# Mutations in an antibody Fv against a Bacteroidota globin domain

The surface this Fv covered, on a globin domain-containing protein from Bacteroidota, was formed by neighbouring helices and an adjoining loop. It offered several isoleucines and a tryptophan for nonpolar contact, lysines and a glutamate for charge pairing, and exposed backbone for hydrogen bonds.

Target sequence: MKPEQIKLVKKTWKILMGINPTIIGDAFYSKLFTDHPAIRKLFPSDMNQQYIKLVDMLTSIIMNLDHLESVSEEIIAMSNRHTGYGVKPAHYEMVRSALLWTLQKGLGAEWSDDIENAWIACYQSLADTMIQNS

Starting Fv: VH: QVQLVQSGAEVKKPGASVKVSCKASGYTEGVDFFHWVRQAPGQGLEWMGRIIEDDDDIKYAPRLQDRVTMTRDTSTSTVYMELSSLRSEDTAVYYCARGIGGPFNYFQYWGQGTTVTVSS VL: DVVMTQSPLSLPVTLGQPASISCKSSQSLDDNGFFTYLNWFQQRPGQSPRRLIYEVSKRDSGVPDRFSGSGSGTDFTLKISRVEAEDVGVYYCMQMGPFPSTFGQGTRLEIK

The predicted pose of the binder on its target:
Amino acid sequence: MKPEQIKLVKKTWKILMGINPTIIGDAFYSKLFTDHPAIRKLFPSDMNQQYIKLVDMLTSIIMNLDHLESVSEEIIAMSNRHTGYGVKPAHYEMVRSALLWTLQKGLGAEWSDDIENAWIACYQSLADTMIQNS
Amino acid sequence: QVQLVQSGAEVKKPGASVKVSCKASGYTEGVDFFHWVRQAPGQGLEWMGRIIEDDDDIKYAPRLQDRVTMTRDTSTSTVYMELSSLRSEDTAVYYCARGIGGPFNYFQYWGQGTTVTVSS
Amino acid sequence: DVVMTQSPLSLPVTLGQPASISCKSSQSLDDNGFFTYLNWFQQRPGQSPRRLIYEVSKRDSGVPDRFSGSGSGTDFTLKISRVEAEDVGVYYCMQMGPFPSTFGQGTRLEIK
């Protein structure tokens, strides 16, 4: 990732942290399950803990964007708990789509192509780290 | 408690520029957004743009982007809006509005308004 | 730009009676019911605007519960259950979804 992209991801995440983490998590999983209904069966009926864990995981990733390899095992373990899936390329695409939608809607009029490209690069770095260590 | 205090009324001739200040007080936690909104006499509200107080991140309304400049002075917690090449239709009350943390909080706090009159 | 259209533009109301103001957007502001950035503002005569409602239906601190917001998609409503003399002023809706942010043209509420 370019340094300006790392700054943009960290800034936009700070803006979003002004929103209740439960709302961000709810929006993400609602979009994920709307787009991929079959996945819903792999998650618990009460999703409140999953919302908090998602936000905590993303925050940890974002704070360590400069050195993702140093936290890769922690990230992989958290991802497996939150998605209920093993690590596969198709799962990364489902998560990516729901995440980008959530960021776009949460940022509203602040959203831009540069922000989108920065988050795509961020997610790709995370996905590459998880695949390399799987 | 958050307060926004704007600079005083201005009378300008067409072709001049005006620079309006908005001084903030009160501690904030999060990203601090300042919006500028104007209201011509007897008219509605028009969004002009916004600046982030502790960053060089500025967005202008497309219709005004060639004439408006927004700046900040973090040492005094003051933001500025400068409108150049003034026309009679720029006669309005100019408001600053503040929000912390993003879209849920935009326009939570408003300045008292600054009347700008453009007349020959 | 998203156009916000309010109706009525002038609203005379008898004290103690309900009032309803409509706001219609030129494109949907709603997707899955999350982050619908539709606000309502009150501007009393000679005063700065004051935010009443954010995210369609959430009241700001200090806003009386006689004010309520509702709606989805392109159709939004501000209601006042019992109009009081202090409610005189102009009411604006505003969207902050698509860039740039845009206001409705305003609805003037008067006591008849």

Antibody residues carry the prefix H: or L: for the heavy or light chain, target residues carry none, and numbering is sequential along each chain. All structures and binding outcomes here were computed predictions of the interface, with no experiment behind them.

In the starting model, H:Asp55 and H:Asp57 both formed salt bridges with Lys11, and H:Arg50 paired with Glu110. H:Val31, H:Phe33 and H:Pro103 gathered around Ile15, while H:Phe104 rested on Ile19. CDR-L1 covered the helices bearing Ala27 and Trp101, and CDR-L3 lay against the loop at Ala109. Each variant was compared with the baseline, meaning the best design up to that point.

## H:D55N

Replacing H:Asp55 with asparagine made predicted binding much weaker, and the starting design remained the baseline. This CDR-H2 aspartate had formed a salt bridge with Lys11, whereas the variant could not be placed reliably on the target. Asparagine has nearly the same shape but no charge, so lost electrostatic attraction was a plausible cause, though there was no trustworthy complex in which to check it.

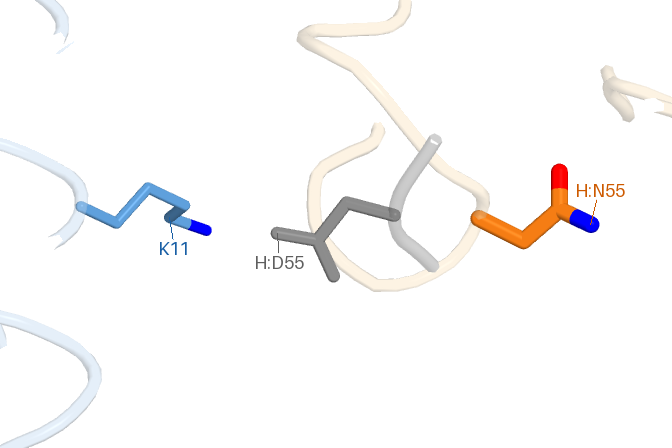
H:D55N near Lys11, with the variant laid onto the earlier design's pose and the old side chain in gray, the new one in orange and the target residue in blue. The close-ups each come from a single predicted structure, whose polar contacts are dashed; the text follows the consensus of the predictions, so the two can differ.

## L:P98Y

The L:P98Y variant ranked higher and became the baseline. The CDR-L3 proline had only grazed Ala109, and the tyrosine made similarly faint contact with Ala109 and Lys105. So little extra contact hardly explained the gain. Removing the proline ring may have let the loop settle more comfortably against the target.

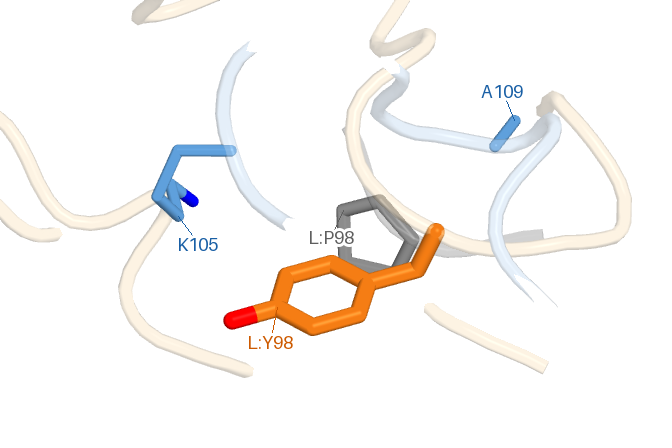
L:P98Y with the target's Lys105 and Ala109.

## L:N32S

With serine in place of L:Asn32, the Fv was expected to be a much weaker binder, and the mutation was dropped. In the baseline, this CDR-L1 asparagine only brushed Trp101, yet the serine variant gave no dependable binding orientation. That marginal contact did not account for so large a loss, which may instead have reflected an effect of serine on the shape of the loop.

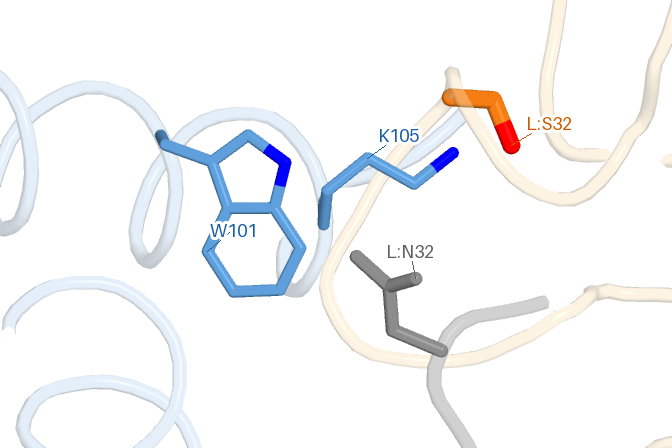
L:N32S superimposed on the earlier design's pose, beside the target's Trp101 and Lys105.

## L:G97N

The predicted effect of L:G97N was positive, and it was carried forward with L:P98Y. Glycine and asparagine made the same main-chain hydrogen bond to the backbone of Ala109, while elsewhere L:Phe35 lost its contact with Ile23. No new interaction explained the improvement. One possibility was that asparagine, being less flexible than glycine, helped hold CDR-L3 in its bonding conformation.

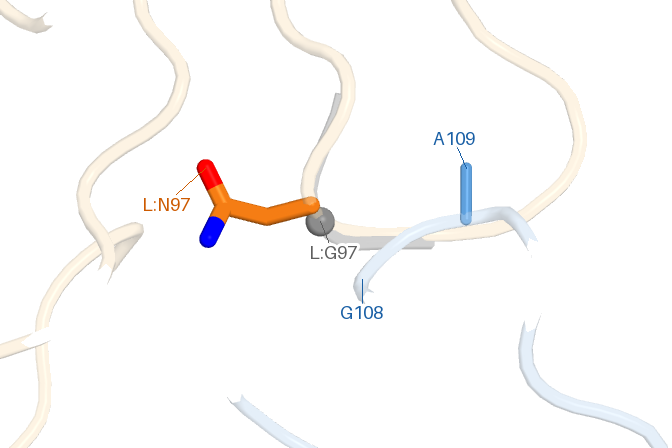
L:G97N alongside Gly108 and Ala109 of the target.

## L:M96A

Shortening L:Met96 to alanine was predicted to be helpful, so this mutation joined the baseline. The backbone hydrogen bond between this position and Ala109 persisted, and H:Phe104 gained a contact with Ile15. The methionine side chain thus appeared unnecessary for holding the target. Its removal may have given the neighbouring CDR-H3 room to bring its phenylalanine against that nonpolar surface.

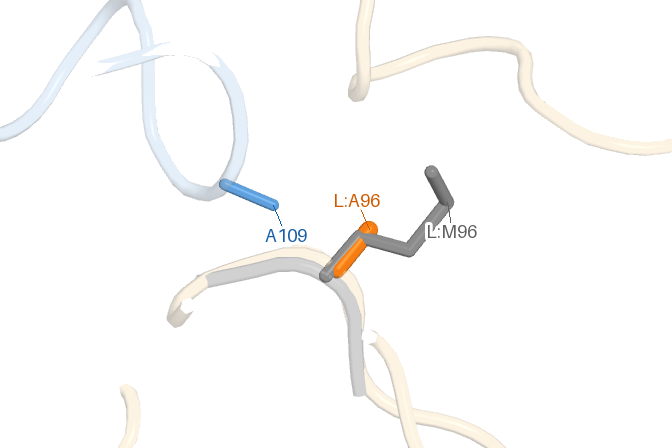
L:M96A next to the target's Ala109.

## H:D57N

H:D57N left predicted binding about the same and was not kept. The salt bridge to Lys11 gave way to a glancing contact, while H:Lys59 gained a hydrogen bond to the backbone of Ala109. That bond may have offset the loss, or H:Asp55 may have supplied enough negative charge. The same substitution therefore had very different predicted costs at two aspartates that shared one lysine.

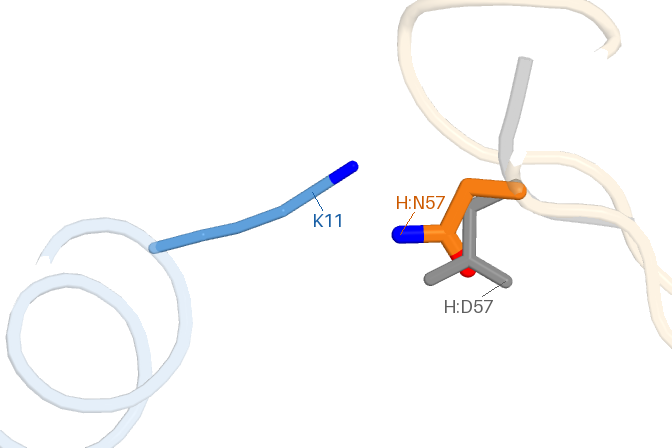
H:D57N and the target's Lys11.

## H:G30Q

Glutamine in place of H:Gly30 ranked level with the baseline, which stayed as it was. The CDR-H1 glycine had made no consistent contact with the target. Glutamine just reached Gly18, and the backbone of H:Glu29 picked up a hydrogen bond to Lys14. These additions probably counted for little because polar groups at an interface's edge can bond just as well to water.

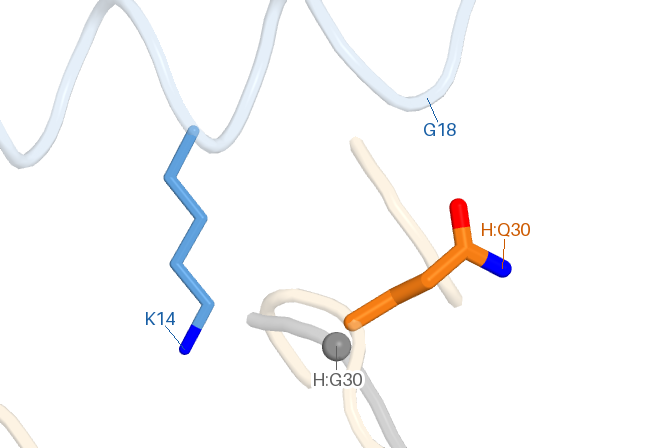
H:G30Q with Lys14 and Gly18 of the target.

## L:N32L

L:N32L was predicted to be harmless, but it offered no advantage and was set aside. Where asparagine had skimmed Trp101, leucine packed against both Trp101 and Lys31, as suits a nonpolar side chain beside an indole ring and a lysine's hydrocarbon stem. The amide was evidently dispensable. Taken with the serine result, this suggested that size mattered more here than polarity.

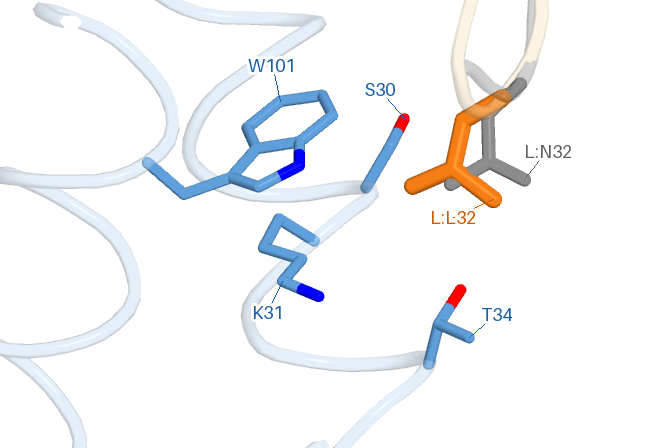
L:N32L among the target's Ser30, Lys31, Thr34 and Trp101.

## H:V31I

The predicted effect of H:V31I was neutral, so valine stayed. Both side chains lay against Lys14 and Ile15. The extra carbon of isoleucine found no new partner, suggesting that a small branched hydrophobic residue already covered this spot adequately.

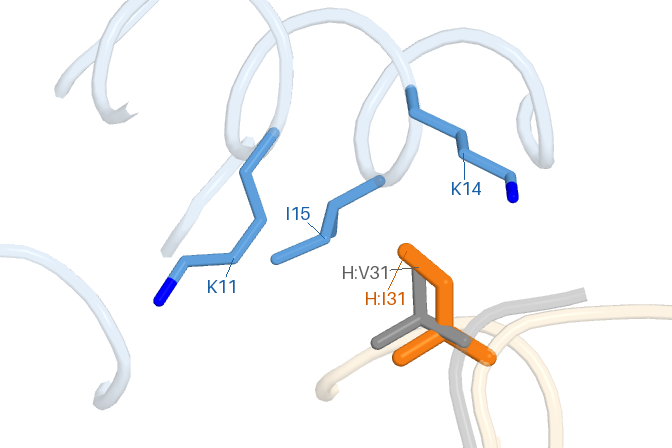
H:V31I beside the target's Lys11, Lys14 and Ile15.

## H:R50K

Exchanging H:Arg50 for lysine did not appreciably move the ranking, and arginine was retained. Lysine preserved the salt bridge to Glu110, so either positive side chain seemed to serve. Elsewhere, H:Glu53 gained a salt bridge to Lys14, while H:Asp55 lost its bridge to Lys11. The packing of H:Phe104 on Ile15 and of H:Tyr106 on Glu110 also disappeared. These changes may have balanced out, and they cautioned against blaming the H:D55N result on a single missing bridge.

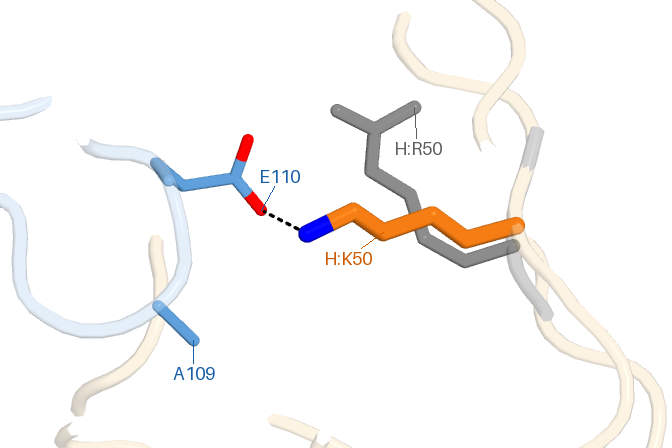
H:R50K with the target's Ala109 and Glu110.

## L:F34Y

The L:F34Y variant was expected to bind about as well as the baseline and did not replace it. Tyrosine kept the ring's contacts with Asp26, Ala27 and Ser30, and added a hydrogen bond to Asp26 and packing against Trp101. The shared aromatic ring probably did most of the work, with the new bond merely repaying the cost of displacing water.

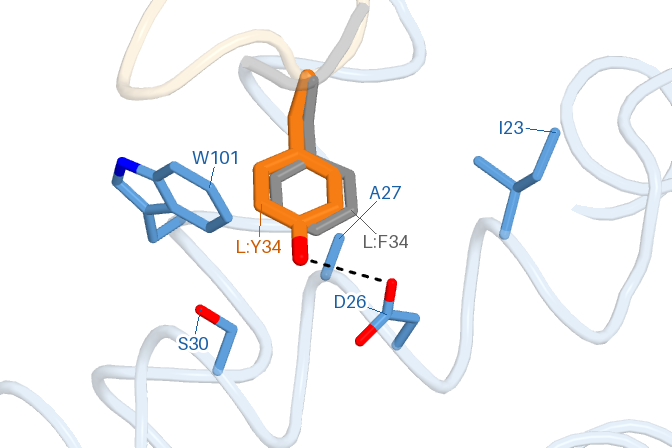
L:F34Y with Ile23, Asp26, Ala27, Ser30 and Trp101 of the target.

## L:D31W

Putting tryptophan at L:Asp31 left predicted binding essentially unchanged, and the mutation was not adopted. Aspartate had hydrogen-bonded to Trp101 and rested against Trp101 and Lys105. The larger ring lay across Ser30, Lys31, Thr34 and Trp101, apparently trading a polar interaction for broader packing of similar worth.

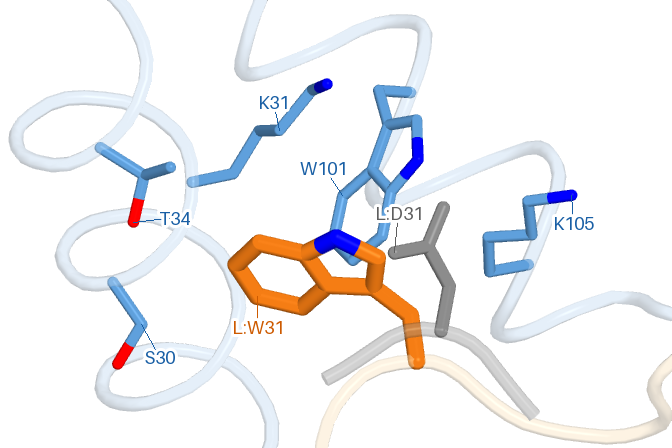
L:D31W near the target's Ser30, Lys31, Thr34, Trp101 and Lys105.

## L:D31K

The charge reversal L:D31K also ranked about the same, leaving aspartate in the baseline. Lysine gave up the contacts with Trp101 and Lys105 and found no stable partner, while L:Phe34 gained contact with Ile23. Since acidic, aromatic and basic residues all fared alike, this side chain probably contributed little overall.

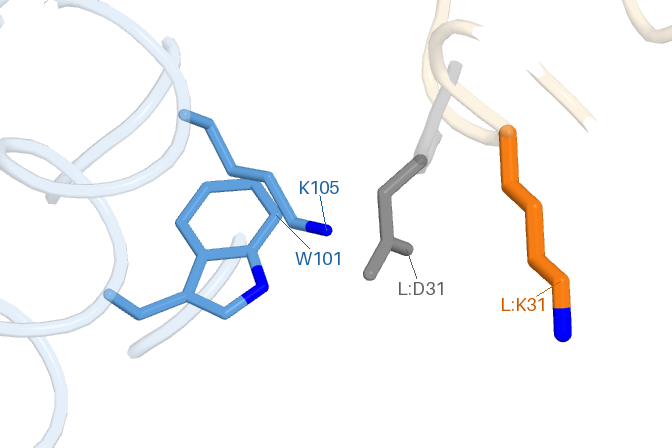
L:D31K with Trp101 and Lys105 of the target.

## L:Y98I

L:Y98I was predicted to be neither helpful nor harmful, and tyrosine was kept. Isoleucine retained a light touch on Ala109 but not on Lys105, and L:Asp31 lost its hydrogen bond and packing with Trp101. The tie supported the idea that the earlier gain at this position came from removing proline rather than from anything particular to tyrosine.

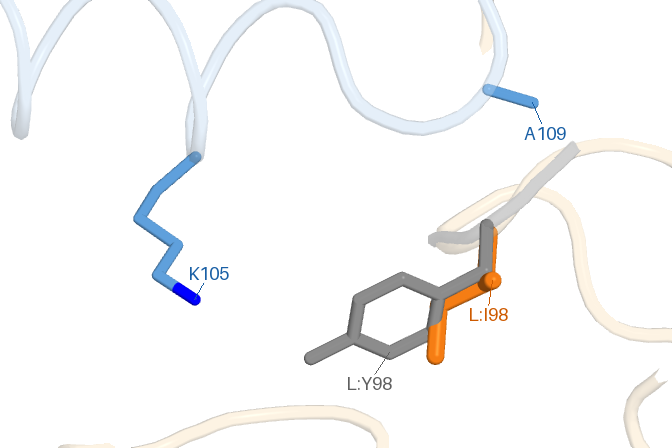
L:Y98I beside Lys105 and Ala109 of the target.

## The final design: L:M96A/G97N/P98Y

The best design carried three adjacent CDR-L3 mutations, L:M96A/G97N/P98Y. It ranked far higher than the start, and its interface was predicted with confidence.

Final Fv: VH: QVQLVQSGAEVKKPGASVKVSCKASGYTEGVDFFHWVRQAPGQGLEWMGRIIEDDDDIKYAPRLQDRVTMTRDTSTSTVYMELSSLRSEDTAVYYCARGIGGPFNYFQYWGQGTTVTVSS VL: DVVMTQSPLSLPVTLGQPASISCKSSQSLDDNGFFTYLNWFQQRPGQSPRRLIYEVSKRDSGVPDRFSGSGSGTDFTLKISRVEAEDVGVYYCMQANYFPSTFGQGTRLEIK

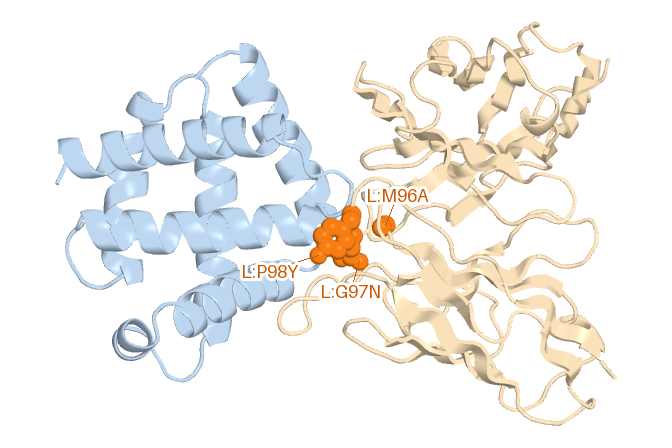
The whole final complex, with the target in pale blue, the Fv in pale orange and the side chains that differ from the start as orange spheres.

## What this target wanted from a binder

The predictions favored a CDR-L3 that held Ala109 through backbone hydrogen bonds, with L:Phe99 packed alongside. Alanine was preferred to methionine at L:96, asparagine to glycine at L:97, and tyrosine to proline at L:98, where isoleucine served about equally well.

The favored interface also covered the nonpolar surface with hydrophobic side chains: valine or isoleucine at H:31, H:Phe33 and H:Phe104 around Ile15, L:Phe35 against Ile19, and phenylalanine or tyrosine at L:34 over Ala27. Its polar contacts included a positive side chain at H:50 for Glu110, H:Asp55 facing Lys11, and hydrogen bonds from H:Tyr106 to Glu110 and from L:Tyr37 to the Gly106 backbone. For the positions never mutated, these roles rested on the modelled contacts alone.

H:30, H:57 and L:31 tolerated the substitutions tried, and extra contacts at the edges brought no predicted benefit. The changes to avoid, according to the predictions, were neutralizing H:Asp55 to asparagine and shrinking L:32 to serine, where either asparagine or leucine was acceptable.